Reshaping a Minibinder Against a Bacterial Carrier Domain

The starting design is a helical minibinder of 68 residues that rests its first and third helices against a carrier domain-containing protein from Acidithiobacillus ferrivorans. All structures and outcomes here are computed rather than measured, so real binding may differ.

Target sequence: MSIPEDLRTTVLTSVANFLGGNPAAIKPESNLEEDLQLDSTDIVDIFVDLEKKLKISLTGVKFADLKTVNGLIEAVAARMPELLA

Starting binder sequence: SFANLKLSGGEAMELLFEMMREIVRMVKNGASDEEIEEALEELREVARVNDVSDEFVEDFERKVRKQR

A model of the two together, with the target as the first chain:
């Protein structure tokens, strides 16, 4: 099952809101720290925002696995109830 | 508290990440400066016991205090 486009858009929008930029400019392969210049605190803030927006828990997601936007999207997808069923 | 536990590197980073999430949630919900400082002290102690770099924790603390 592929990751829904709505989920990708939601994650990209959360990242873009934090950057103050355009979600369309963010590529899935973008490195969160090197390309987007987000530090660990920024990534935590984005996580909390996504938990609220999607009404999920991201407990258990390893910080070390969050190198790229795709990593963030996959981590969120792994916690979505409809994708876990 | 769990501040005295020595964990594996993966377990330590997971705990710190969850503590950081809770602190950010506290800030967004309007927790008092005293509550936030207590949580930051606990975060620092867990990081220290588990040999996580001071720079990692200090960067987070700086951003949390800036948001207040």
């Amino acid at each position: 099952m592929s990751i829904p486009e709505d989920l990708r858009t939601t994650v990209l929008t959360s990242v873009a809101n934090f950057l103050g930029g355009n979600p369309a400019a963010i590529k899935p392969e973008s490195n969160l720290e090197e390309d987007l210049q987000l530090d660990s605190t920024d990534i935590v803030d984005i996580f909390v925002d996504l938990e609220k927006k999607l009404k999920i828990s991201l407990t258990g997601v390893k910080f070390a696995d969050l190198k790229t936007v795709n990593g963030l999207i996959e981590a969120v997808a792994a916690r979505m109830p409809e994708l876990l069923a | 508290s769990f501040a005295n536990l020595k964990l594996s590197g993966g377990e330590a980073m997971e705990l710190l990440f969850e503590m950081m999430r809770e602190i950010v949630r506290m800030v967004k919900n309007g927790a008092s400066d005293e509550e936030i400082e207590e949580a930051l002290e606990e975060l620092r102690e867990v990081a220290r016991v588990n040999d996580v770099s001071d720079e990692f924790v200090e960067d987070f603390e700086r951003k949390v205090r800036k948001q207040r």

On binder helix 1, Phe17 sits among the target's Val44, Phe47, Phe63 and Leu66. Binder Met20 and Val24 also touch target Val44, binder Glu14 lies against target Gly60, and binder Arg21 and Arg25 form salt bridges with target Glu51. From helix 3, Phe56, Phe60, Lys63 and Gln67 face the largely polar, acidic stretch between target Asp39 and Asp45. Each step makes one or more replacements in the best binder so far, called the reference, and is judged against it.

What happens when V24L lengthens a hydrophobic side chain on helix 1?

Result: Predicted affinity is about the same, and the reference stays. Leucine touches target Val44, Asp45 and Val48, just as valine does. Elsewhere, binder Arg25 gains a hydrogen bond to target Thr59, and binder Lys63 trades a salt bridge with target Asp39 for one with Asp45, with no evident net benefit.

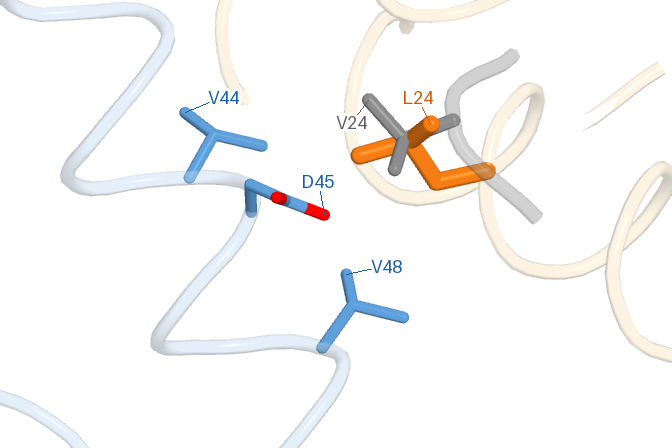
V24L beside target Val44, Asp45 and Val48, with the old side chain in gray, the new one in orange and target residues in blue. Here and below, any dashes link polar atoms that lie close in one sampled model; the text follows the consensus of the predictions, so the two can differ.

How does the design respond to F17Q, which exchanges an aromatic ring on helix 1 for an amide?

Result: Predicted binding is weaker, so the binder keeps Phe17. Its ring lies among target Val44, Phe47, Phe63 and Leu66, whereas the glutamine variant cannot be placed reliably on the target. A polar amide is probably a poor match for so greasy a patch.

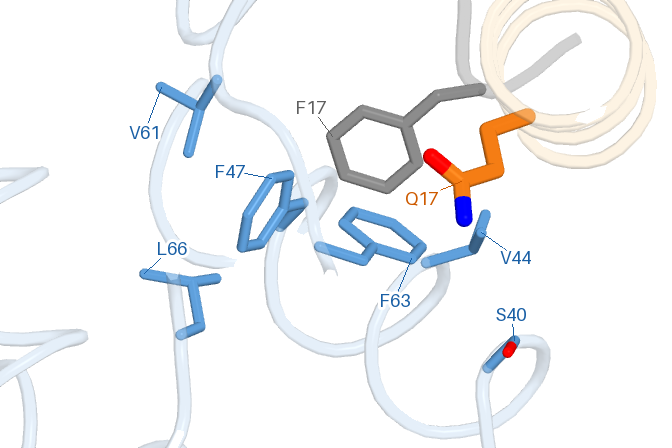
F17Q with target Val44, Phe47, Phe63 and Leu66.

What does a charge reversal on helix 1, E14K, do?

Result: Predicted affinity decreases, and the replacement is dropped. Binder Glu14 rests against target Gly60, and with lysine the binding arrangement becomes uncertain. That modest contact does not explain the loss, although repulsion from nearby target Lys62 is a possibility.

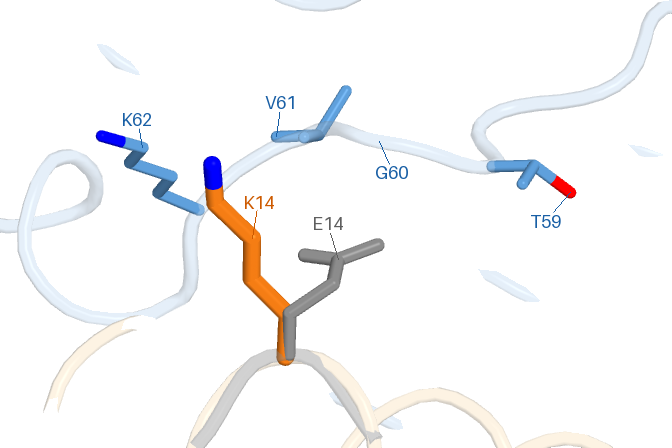
E14K, laid onto the earlier design's pose, near target Thr59, Gly60, Val61 and Lys62.

What follows when helix 1 takes E14D+F17S+M20F together?

Result: The combination is computed to be unfavorable and is set aside. The original residues touch target Gly60, the hydrophobic patch and Val44, respectively, while the variant has no dependable placement. Losing the binder's Phe17 ring is a plausible cause, but this step cannot separate the replacements.

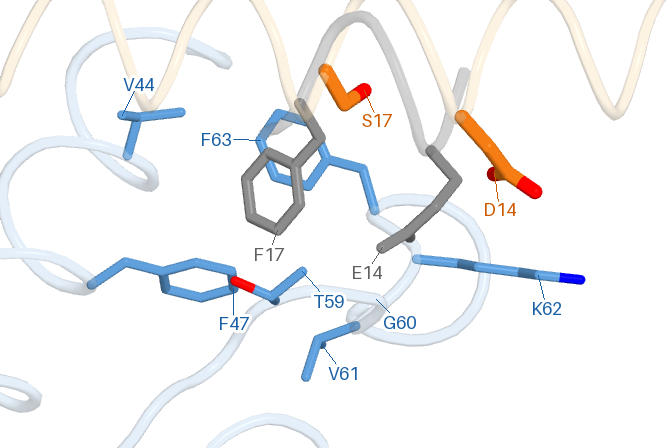
F17S and E14D with target Val44, Phe47, Gly60, Lys62 and Phe63.

How does R21V+F56L+F60L fare, putting aliphatic side chains on both contacting helices?

Result: Predicted affinity increases greatly, and this variant becomes the reference. Binder Arg21 lies along target Phe47 and Val48 and pairs with Glu51; valine gives up the salt bridge and settles against target Val44 and Phe47. On helix 3, Phe56 contacts target Ser40 and Phe63, whereas leucine only grazes Ser40 and Thr41. Binder Leu60 keeps the contact with target Thr41, and binder Arg25 gains a hydrogen bond to target Thr59. Smaller side chains may let the helices seat better, though the credit belongs to the set.

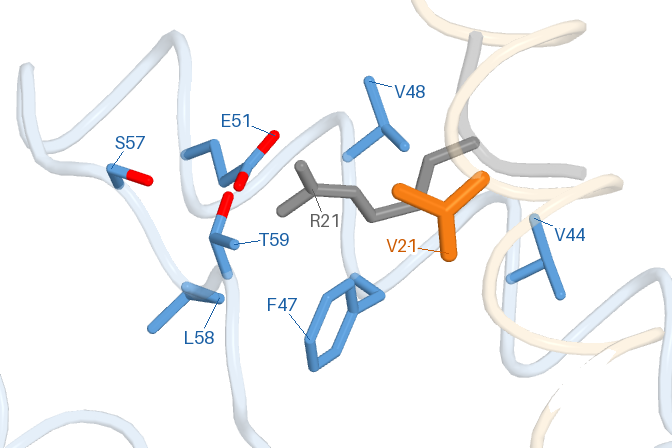
R21V with target Val44, Phe47, Val48 and Glu51.

What does F2P+V24L do on this new background?

Result: The modelled interface improves, and both replacements are carried forward. Binder position 2, in a loop, has no lasting target contact as either residue. Binder Val24 now reaches target Val44 and Val48, and leucine adds Asp45, while binder Asp59 comes against target Thr41. Since V24L alone was neutral earlier, the gain may reflect its new surroundings, an indirect effect of proline, or both.

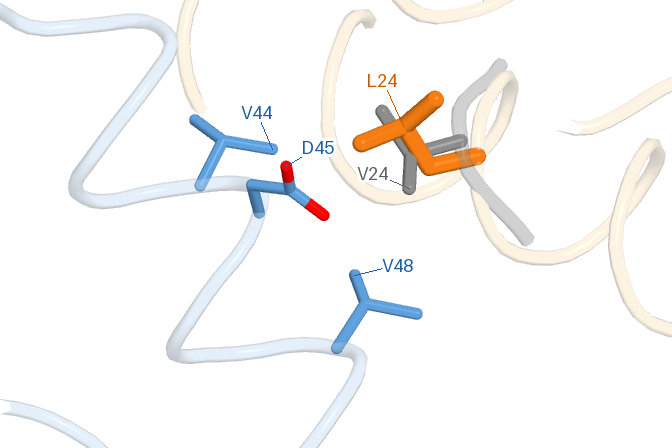
V24L with target Val44, Asp45 and Val48.

What comes of M13Q+E14K+L56F, which alters helix 1 and returns a ring to helix 3?

Result: Predicted binding is much weaker, and the reference stands. Binder Met13 and Leu56 only brush the target, but Glu14 now lies against target Lys62 and Phe63 and hydrogen bonds to the backbone of Phe63 and Ala64. The variant cannot be positioned with confidence. Lysine cannot accept hydrogen bonds as a carboxylate does, which makes E14K a likely contributor, in keeping with its earlier result.

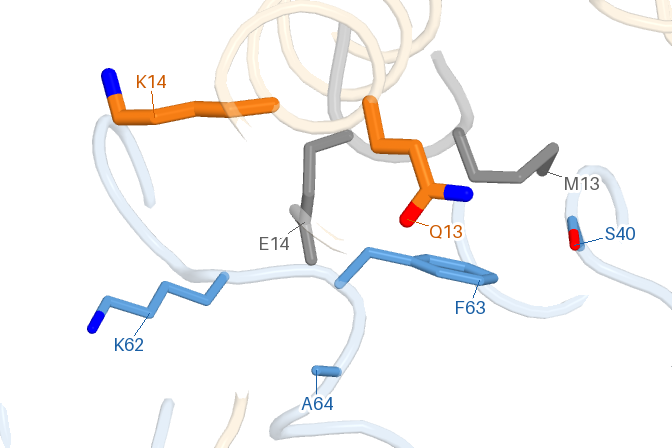
E14K and M13Q with target Ser40, Lys62, Phe63 and Ala64.

Where does E18A+V21R+E35A lead, removing two acids and bringing back an arginine?

Result: Predicted affinity is far lower, and none of these is kept. Binder Glu18 loses a marginal touch on target Lys62, and position 35 on helix 2 makes no steady contact either way. Binder Val21 covers target Val44, Phe47 and Val48, whereas arginine reaches only Phe47 and does not recover its salt bridge. Poorer hydrophobic packing may be responsible. New contacts from binder Arg25 to target Val48 and from binder Lys28 to target Asp45 do not compensate.

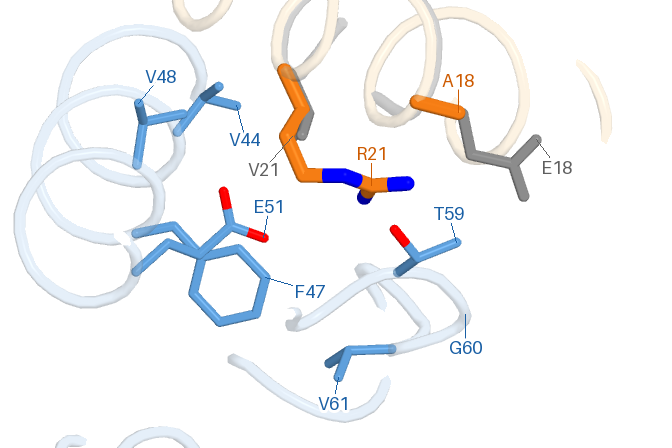
V21R and E18A with target Val44, Phe47, Val48 and Glu51.

What is the effect of D59N, which turns an acid on helix 3 into its amide?

Result: Predicted binding is stronger, and Asn59 joins the reference. Binder Asp59 holds a negative charge close to target Asp39. Asparagine hydrogen bonds to that residue instead and preserves the packing against target Thr41, while binder Lys28 gains a salt bridge to target Asp45. The likely benefit is that a repulsion becomes an attraction with almost no change in shape.

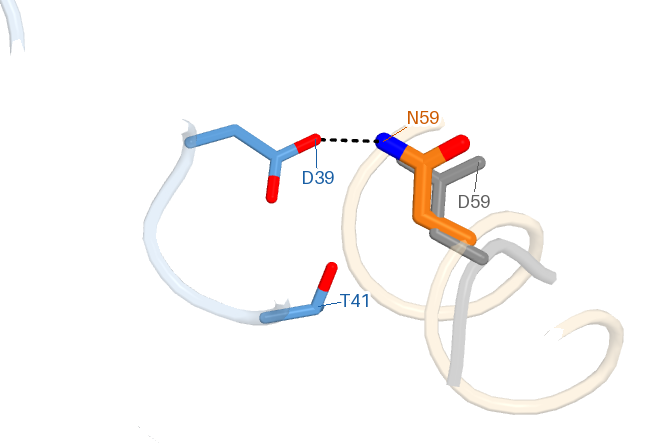
D59N with target Asp39 and Thr41.

How does D33K+E34A, on helix 2, affect the design?

Result: Predicted affinity decreases, so both acids stay. Neither position has a steady target contact before or after, although binder Lys28 loses a salt bridge with target Asp49. The effect appears indirect, and the contacts do not reveal how it arises.

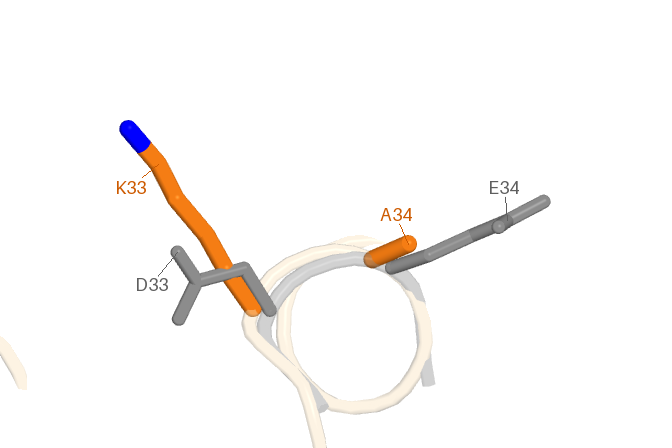
D33K and E34A, with no target residue close enough to be drawn.

What happens when M20F alone adds a ring to helix 1?

Result: The modelled interface deteriorates, and the binder retains Met20. Methionine touches target Val44, and phenylalanine reaches Thr41 as well. Binder Leu56 also picks up target Asp39, but binder Leu24 loses target Val48. The rigid ring may shift its neighbors, so a wider reach need not mean a better fit.

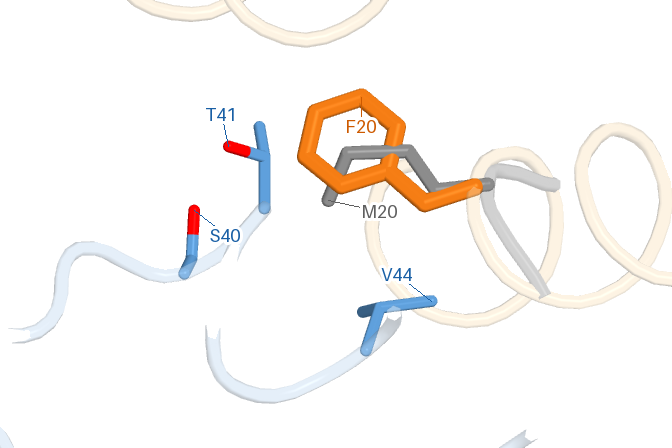
M20F with target Ser40, Thr41 and Val44.

And what of F17I, which exchanges one hydrophobic side chain for another?

Result: The replacement is computed to be strongly unfavorable and is discarded. Isoleucine still meets target Val44 and Phe63 but no longer reaches Phe47 or Leu66. Neighbors loosen too: binder Met13, Glu14 and Val21 lose their packing against target Phe63, Lys62 and Phe47, respectively. Taken with the glutamine result, this suggests that the site needs the size and shape of the ring as well as its hydrophobicity.

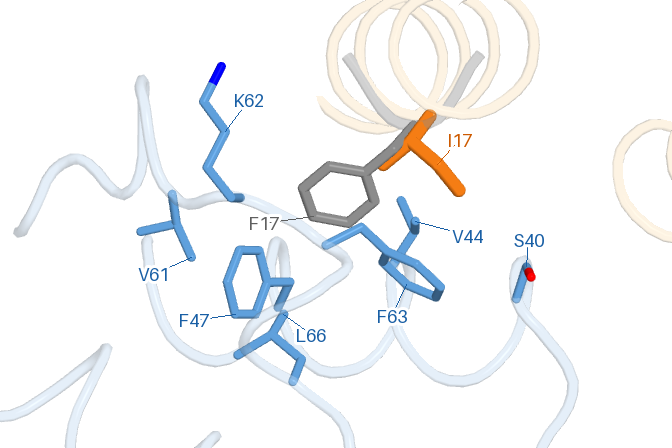
F17I with target Val44, Phe47, Phe63 and Leu66.

How does the binder take E18P+V27A+D33K, which includes a proline within helix 1?

Result: Predicted affinity is essentially unchanged, and so is the reference. Binder Glu18 gives up its glancing contact with target Lys62, and the other two positions remain without steady contacts. Binder Leu24 loses target Val48, and binder Gln67 loses its hydrogen bond to target Asp45. Given these losses and proline's tendency to disturb helices, the neutral outcome has no clear explanation.

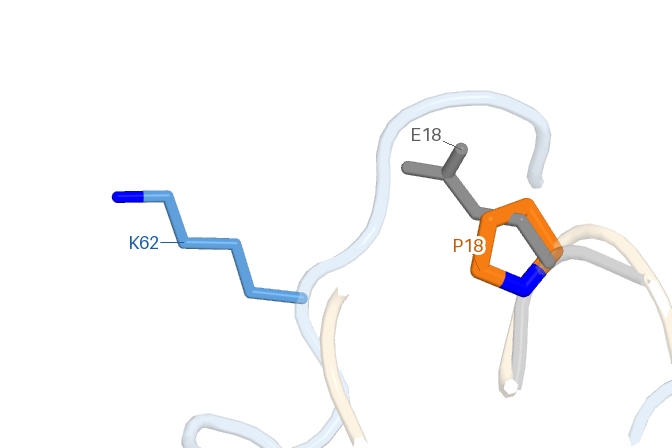
E18P with target Lys62.

What do F17R+L56I+Q67R do across helices 1 and 3?

Result: Predicted affinity decreases sharply, and the variant is dropped. In the reference, Phe17 fills the target's hydrophobic patch, Leu56 skims target Ser40 and Thr41, and binder Gln67 hydrogen bonds to target Asp45. No trustworthy arrangement emerges for the variant. A charge in place of the ring is the leading suspect, though it is not tested alone.

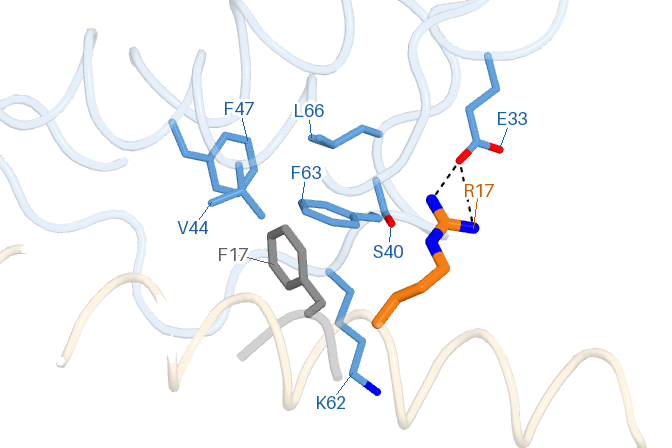
F17R with target Val44, Phe47, Phe63 and Leu66.

What happens when K28L+N59Q+K63E changes the residues facing the target's aspartates?

Result: The modelled interface deteriorates greatly, and the reference holds. Binder Lys28, on helix 1, forms salt bridges with target Asp45 and Asp49 and lies against Val48 and Lys52; leucine only grazes the latter pair. Binder Gln59 lacks asparagine's hydrogen bond to target Asp39. Binder Lys63 pairs with target Asp42 and Asp45, whereas glutamate puts a like charge beside Asp45, which also loses its hydrogen bond from binder Gln67. Lost charge complementarity probably accounts for much of the combined effect.

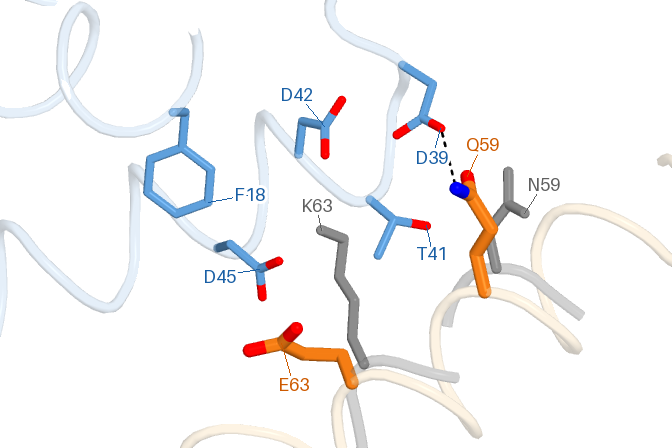
K63E and N59Q with target Asp39, Thr41, Asp42 and Asp45.

How does E14D+Q67I fare, shortening an acid on helix 1 and making the end of helix 3 more hydrophobic?

Result: Predicted binding is far weaker, and neither replacement is adopted. Binder Asp14 keeps the contact with target Lys62 and the hydrogen bonds to the backbone of Phe63 and Ala64, but loses glutamate's packing against Phe63. Binder Ile67 cannot make glutamine's hydrogen bond to target Asp45 and has no lasting contact. Either loss, or both, could matter.

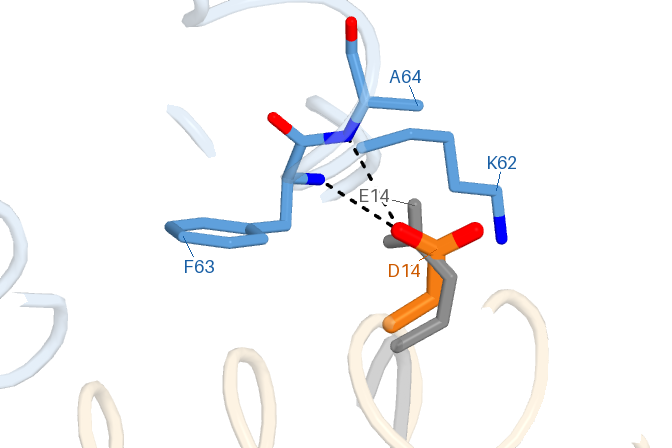
E14D with target Lys62, Phe63 and Ala64.

What does N29D do by placing an acid on helix 1 opposite a target lysine?

Result: Predicted affinity stays about level, and the binder keeps Asn29. Its hydrogen bond to target Lys52 becomes a salt bridge with aspartate. The added attraction may be offset by the cost of drawing a charged group away from water.

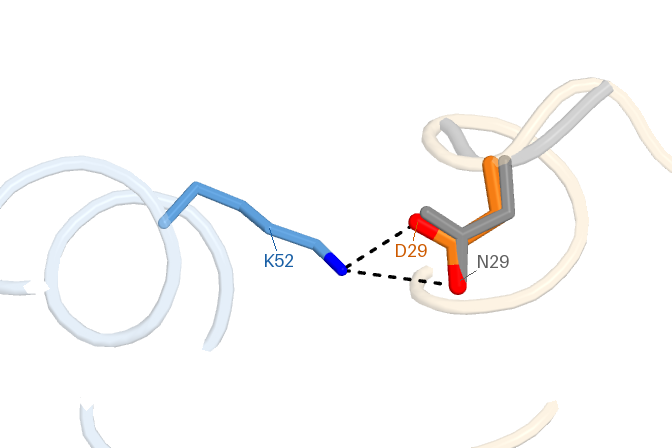
N29D with target Lys52.

The best design overall carries F2P+R21V+V24L+F56L+D59N+F60L. Its predicted affinity is far higher than that of the starting design, and its interface is modelled with confidence.

Final binder sequence: SPANLKLSGGEAMELLFEMMVEILRMVKNGASDEEIEEALEELREVARVNDVSDELVENLERKVRKQR

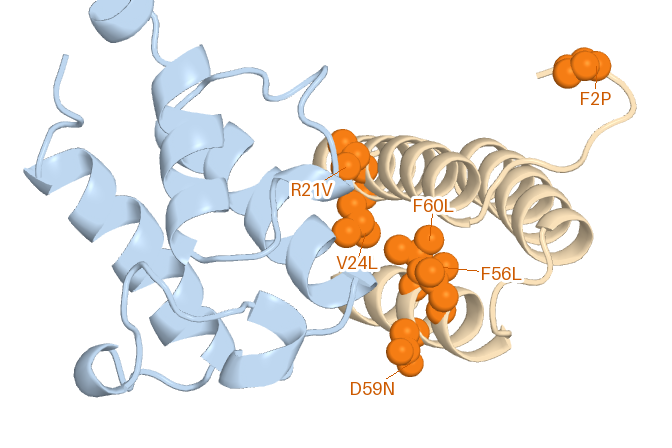
The whole final complex, with the target in pale blue, the binder in pale orange and the side chains that differ from the start as orange spheres.

What, then, does this target want from a binder? The predictions favor a hydrophobic face on helix 1 laid over target Val44, Phe47, Val48, Phe63 and Leu66. On the binder, that means an aromatic Phe17 at the center, supported by flexible Met20, compact Val21 and aliphatic Leu24. Leucines at binder positions 56 and 60 accompany Val21 in the largest gain, though their separate shares are unknown.

Around this core, the predictions favor matched polar partners. Binder Glu14 meets the target backbone at Phe63 and Ala64, while the binder's positive Lys28 and Lys63 and neutral amides Asn59 and Gln67 face target Asp39, Asp42, Asp45 and Asp49. Binder Arg25 pairs with target Glu51. On the binder, the predictions disfavor a polar or smaller side chain at position 17, lysine at 14, phenylalanine at 20 and, judging from combined replacements, arginine at 21. They also weigh against making helix 2 more positive at positions 33 and 34 together, and against placing acids opposite the target's aspartates.